Interviewer: The starting design is an antibody Fv against a transcriptional activator.

The target sequence is: MKLSKKDYDLLDKELMQFKDIDKSIATRQMELMSKDGINFITYRTNGLLNHPDMIVEKWSDDLILRNMDIFKETVQKLIEEMDNEQKEIFSLHWLNHQYSWEEVMFYINCSKSSIYRKRKAILKIYAKLKGWH

The starting design is: VH: DVQLQESGPSLVKPSQTLSLTCSVTGDSIARGAWSWIRKFPGNRLEYMGYVDSEDNIYYNPSLKSRISITRDTSKNQYYLDLNSVTTEDTATYYCANFSGVYWGQGTLVTVSA VL: DIVLTQSPATLSVTPGNSVSLSCRASQSVEILLHWYQQKSHESPRLLIKAGSTLLSGIPSRFSGSGSGTDFTLSINSVETEDFGMYFCQQTFEYPPTFGGGTKLEIK

How does it sit?

Designer: Every structure and every effect on binding here comes from computation, not experiment. Binder residues carry VH or VL and are numbered sequentially along each chain; unprefixed residues are the target's.

VL lies along a target helix. VL A50 and VL T53 hydrogen-bond to N84, VL K49 forms a salt bridge with E88, and VL L32 rests against E88, S91 and L92. VL's third loop reaches N96 and Y99. VH meets the next helix, where VH Y50 hydrogen-bonds to E103, VH S53 to E102, and VH F98 leans on Y107.

Interviewer: The first trial is VH S99->E, at a serine that grazes F106 and Y107. Is it deleterious to binding?

Designer: Yes, it is predicted to be deleterious. No reliable pose emerges, so contacts cannot explain it, though a carboxylate may be costly to bury beside aromatic rings. The starting design remains the incumbent.

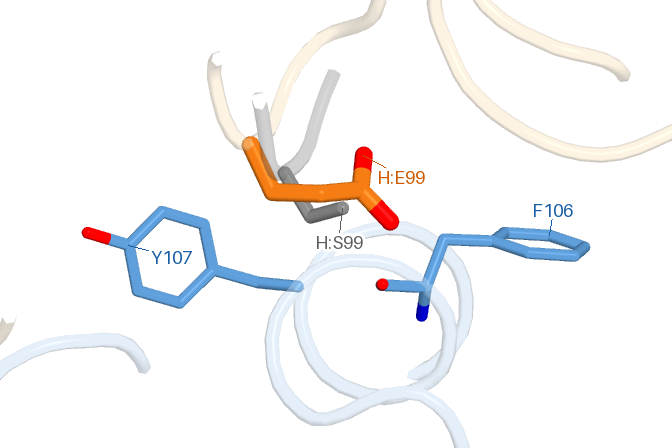
VH S99->E beside F106 and Y107, with the old side chain gray, the new one orange and target residues blue. Each close-up shows one of several predicted models, with close polar atoms joined by dashes; some don't hold up in repeat predictions, and the text doesn't count them.

Interviewer: Assume VH R31->Y, VL L32->K and VL A50->L are introduced. The arginine has no steady contact, the leucine touches E88, S91 and L92, and the alanine touches E88 while its backbone bonds to N84. Is binding predicted to drop?

Designer: Yes, it is predicted to drop, and the incumbent stays. The pose is uncertain, and no single replacement can be blamed.

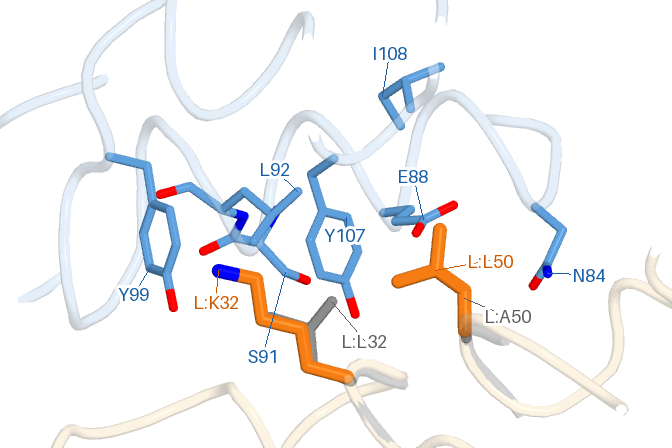
VL L32->K and VL A50->L, overlaid on the earlier pose near N84, E88, S91 and L92.

Interviewer: Would VL L32->Y alone, replacing that leucine against E88, S91 and L92, make binding worse or better?

Designer: Worse, by prediction, so the leucine stays. There is no dependable pose, but a rigid ring may fit this stretch of helix less well.

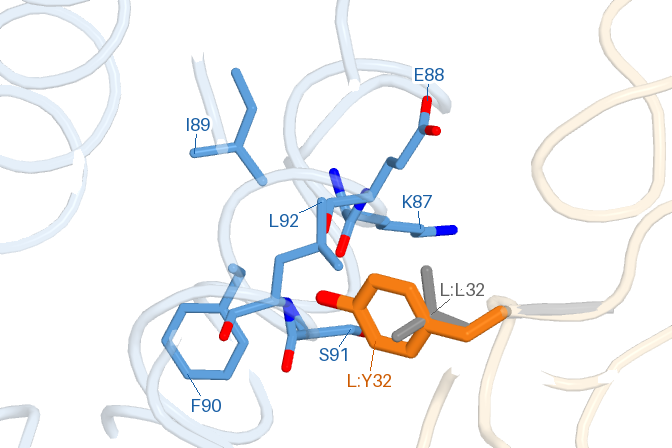
VL L32->Y, overlaid on the earlier pose near E88, S91 and L92.

Interviewer: VL S52 just brushes N84. Can you tell me whether binding gets worse or better with VL S52->T?

Designer: Most likely neither, the predictions say. The threonine hydrogen-bonds to N84, perhaps only trading away a bond to water. The incumbent keeps its serine.

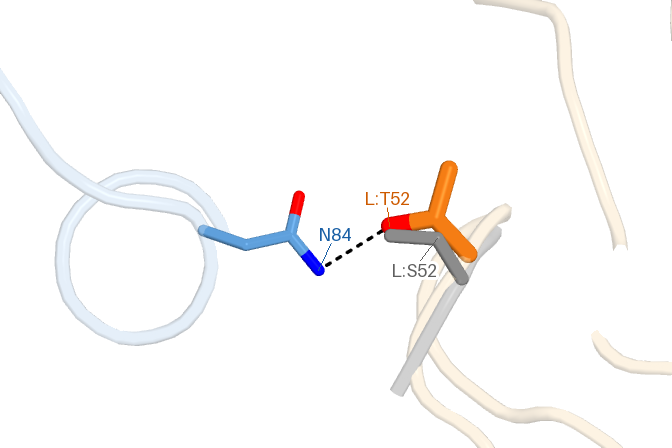
VL S52->T beside N84.

Interviewer: VH A33 makes no consistent contact with the target. Is VH A33->I deleterious?

Designer: No, it is predicted to be highly advantageous, and this becomes the incumbent. The isoleucine nestles against E103 and F106, and VL Y94 gains a hydrogen bond to Y99. The larger hydrophobic side chain probably fills space that alanine leaves empty.

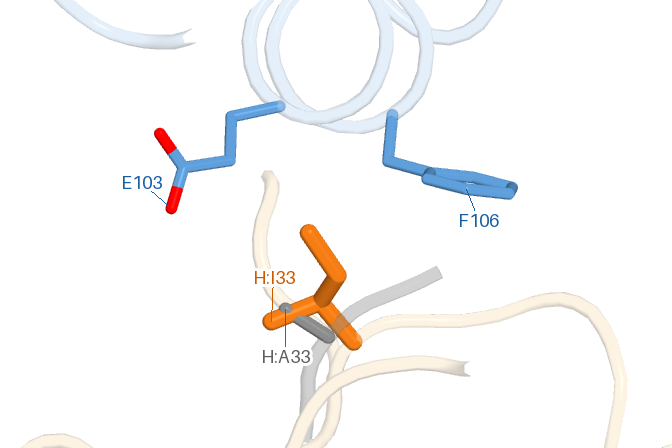
VH A33->I beside E103 and F106.

Interviewer: Assume VL A50->Q is introduced, where alanine lies against E88 and bonds to N84 through its backbone. Is binding predicted to drop?

Designer: Yes, it is predicted to drop steeply, so alanine stays. The variant cannot be placed reliably, but this close approach to the helix may leave room only for a small side chain.

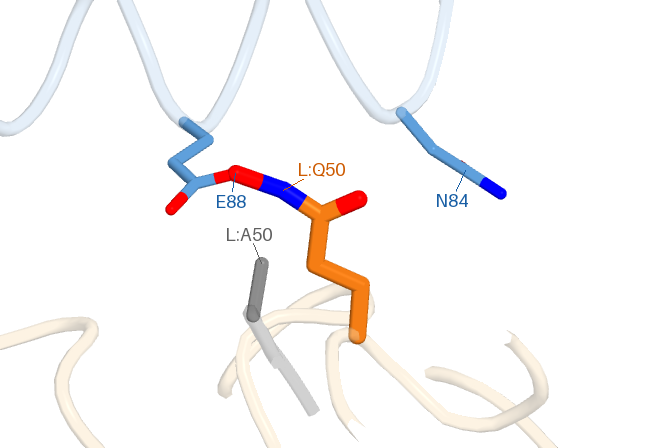
VL A50->Q beside N84 and E88.

Interviewer: VL Y94 now touches H97 and Y99, hydrogen-bonding to the latter. Would VL Y94->K make binding worse or better?

Designer: Better, as modelled, and it is carried forward. The lysine lies along Q98 and Y99, makes backbone-mediated hydrogen bonds with Q98, and forms a salt bridge with E103. A long side chain with a positive tip seems to suit this acidic area. The gain comes despite VL S52 losing a hydrogen bond to N84 and VH D52 approaching the similarly charged E102.

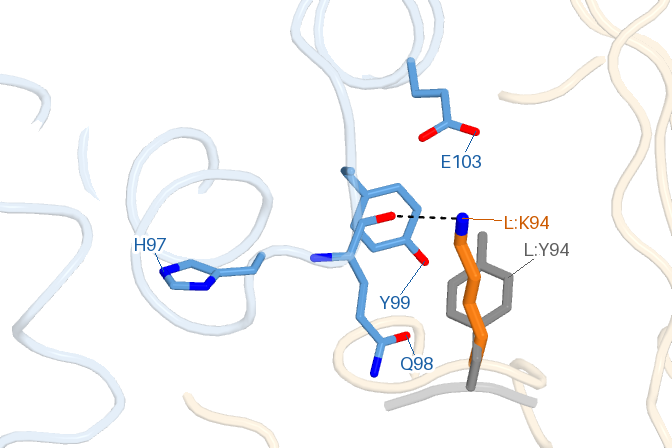
VL Y94->K beside H97, Q98, Y99 and E103.

Interviewer: VH Y50 bonds to E103, VL E30 touches L95, and VL L32 meets E88, S91 and L92. Does binding get worse or better with VH Y50->H, VL E30->Q and VL L32->F?

Designer: Much worse, most likely, according to the prediction, and the incumbent stands. Without a trustworthy pose the cause is unresolved, although another setback involving a ring at VL 32 fits a preference for leucine.

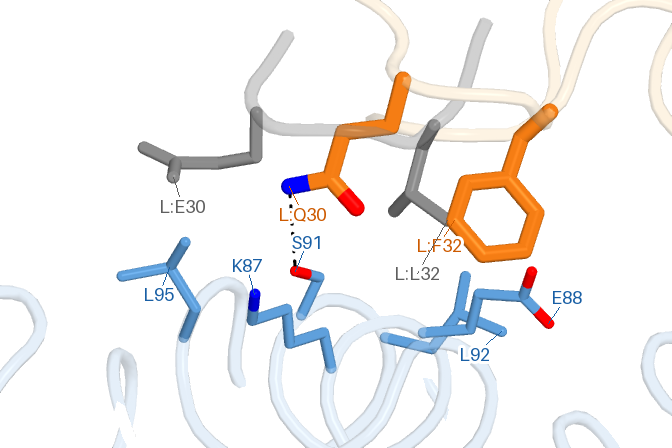
VL L32->F and VL E30->Q near E88, S91, L92 and L95.

Interviewer: Take VH I33->V, VH F98->R and VL A50->F. The isoleucine touches E103 and F106, the phenylalanine touches those plus Y99 and Y107, and the alanine meets N84 and E88. Is this combination deleterious?

Designer: Yes, it is predicted to be severely deleterious, and none is kept. No convincing pose appears. Reduced packing, a charge among aromatic rings and crowding at VL 50 are all plausible, but this trial cannot separate them.

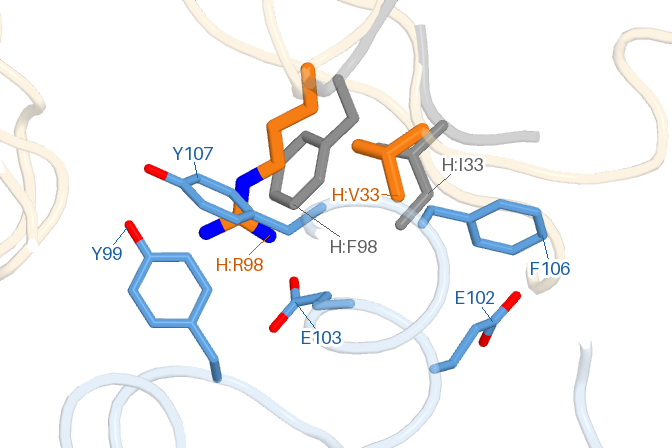
VH F98->R and VH I33->V, overlaid on the earlier pose near Y99, E103, F106 and Y107.

Interviewer: Assume VH I33->Y replaces the isoleucine against E103 and F106. Is binding predicted to drop?

Designer: Yes, it is predicted to drop, so isoleucine stays. The tyrosine keeps both contacts and adds E102, while VH R31 settles against F106. However, VH S53 loses its hydrogen bond to E102, and VH D52 and VH E54 no longer lie near that glutamate. The ring may push the neighbouring loop away, costing more than the extra packing earns.

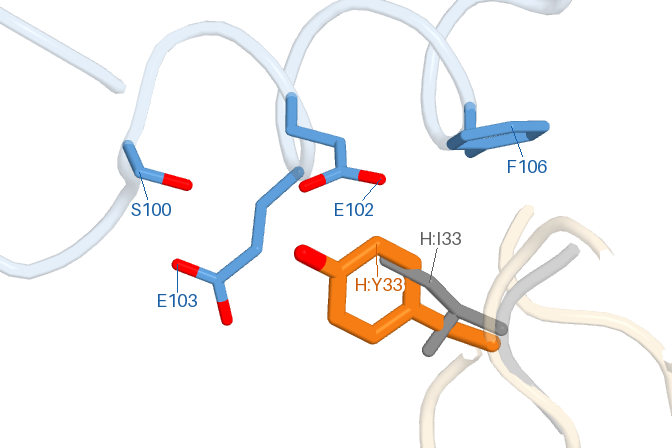
VH I33->Y beside E102, E103 and F106.

Interviewer: VH G32 skims F106, VL E30 rests on L95, and VL I31 lies against K87 and E88. Would VH G32->D, VL E30->V and VL I31->Q make binding worse or better?

Designer: Worse, by prediction, leaving the incumbent unchanged. The aspartate still skims F106, the valine still meets L95, and VH S53 gains contact with F106. The glutamine trades packing for hydrogen bonds to S91 and the K87 backbone, while VL A50 and VL T53 lose theirs to N84. That weakened hold may explain the decline, whichever replacement causes it.

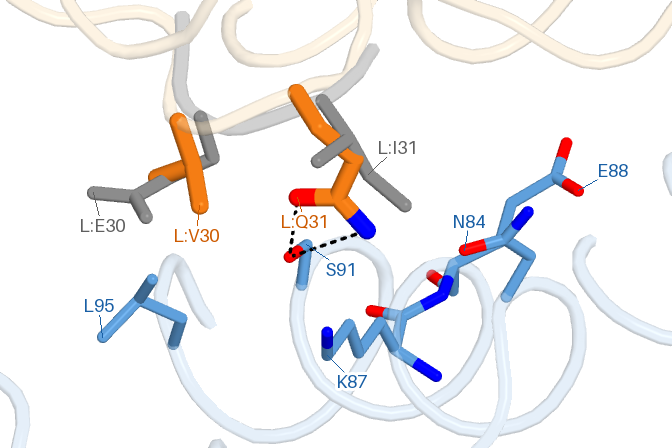
VL I31->Q and VL E30->V near N84, K87, E88, S91 and L95.

Interviewer: VH R31 hardly reaches F106, VH E54 sits near the like-charged E102, and VL E30 touches L95. Can you tell me whether binding gets worse or better with VH R31->N, VH E54->K and VL E30->W?

Designer: Better, most likely; the predicted gain makes this the incumbent. The tryptophan spans F18, I79 and L95, while the asparagine only grazes F106 and the lysine only grazes E102. Covering a hydrophobic patch and removing a repulsion could both help, but neither is isolated.

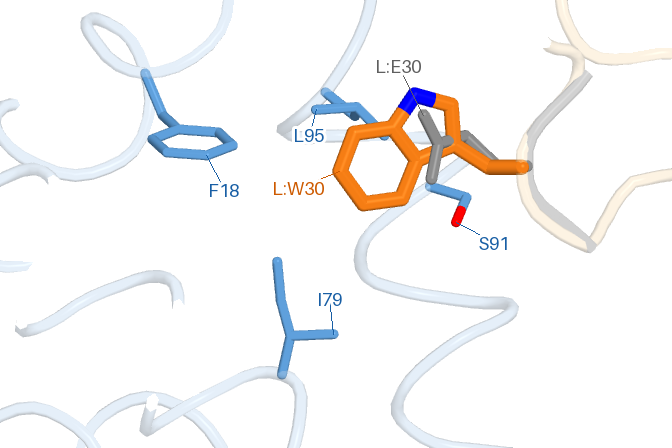
VL E30->W beside F18, I79, S91 and L95.

Interviewer: VH S53 bonds to E102, VH F98 touches Y99, E103, F106 and Y107, and VL I31 meets K87 and E88. Are VH S53->T, VH F98->L and VL I31->V together deleterious?

Designer: No, they are predicted to be advantageous, and all are carried forward. The threonine keeps the hydrogen bond and adds packing against E102 and F106. The leucine retains E103, F106 and Y107, and the valine retains K87 and E88. VL S52 regains its bond to N84, while VL H34 and VL T91 lose theirs to Y107. A snugger fit around F106 may be responsible, but credit belongs to the set.

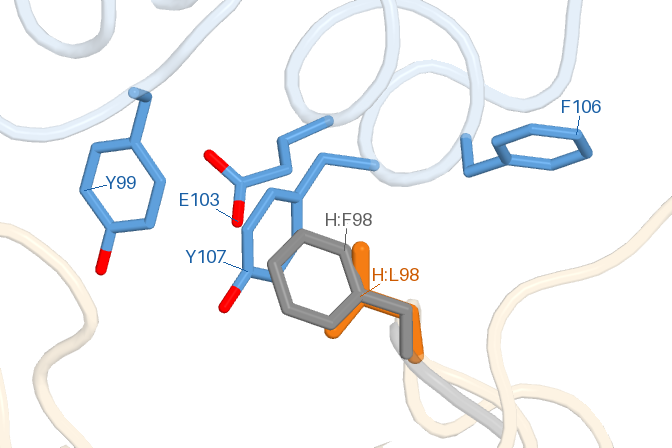
VH F98->L beside Y99, E103, F106 and Y107.

Interviewer: Assume VL K94->L removes the lysine that bonds with Q98, touches Y99 and pairs with E103. Is binding predicted to drop?

Designer: No, it is predicted to stay about level, and the incumbent keeps lysine. The leucine rests against H97 and Y99, and VL F92 loses a backbone hydrogen bond to N96. Nonpolar packing may offset the lost polar contacts, so the salt bridge appears dispensable.

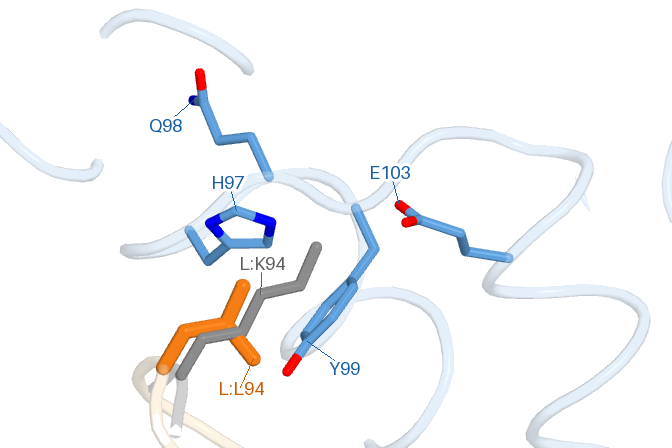
VL K94->L beside H97, Q98, Y99 and E103.

Interviewer: Which design is best overall?

Designer: The one with VH R31->N, VH A33->I, VH S53->T, VH E54->K, VH F98->L, VL E30->W, VL I31->V and VL Y94->K. Its interface is confidently modelled, and its predicted binding is far better than the starting design's.

Its sequence is: VH: DVQLQESGPSLVKPSQTLSLTCSVTGDSIANGIWSWIRKFPGNRLEYMGYVDTKDNIYYNPSLKSRISITRDTSKNQYYLDLNSVTTEDTATYYCANLSGVYWGQGTLVTVSA VL: DIVLTQSPATLSVTPGNSVSLSCRASQSVWVLLHWYQQKSHESPRLLIKAGSTLLSGIPSRFSGSGSGTDFTLSINSVETEDFGMYFCQQTFEKPPTFGGGTKLEIK

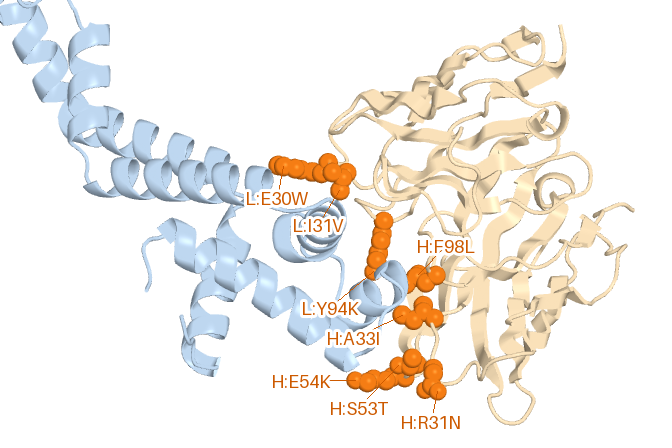
The whole final complex, with the target pale blue, the binder pale orange and side chains that differ from the start as orange spheres.

Interviewer: What does this target want from a binder?

Designer: The predictions favor medium-sized aliphatic side chains against E103 and F106, most clearly isoleucine at VH 33. Leucine at VH 98, threonine at VH 53 and tryptophan at VL 30, over F18, I79 and L95, are supported only in combinations, as is removing the acid at VH 54. At VL 94, lysine beats tyrosine, and leucine does about as well as lysine.

The favored interface also keeps VH Y50 on E103, VL K49 on E88, the hydrogen bonds to N84, leucine at VL 32 and a branched nonpolar residue at VL 31. The predictions argue against enlarging VL A50, putting rings at VL 32 or tyrosine at VH 33, and placing glutamate at VH 99.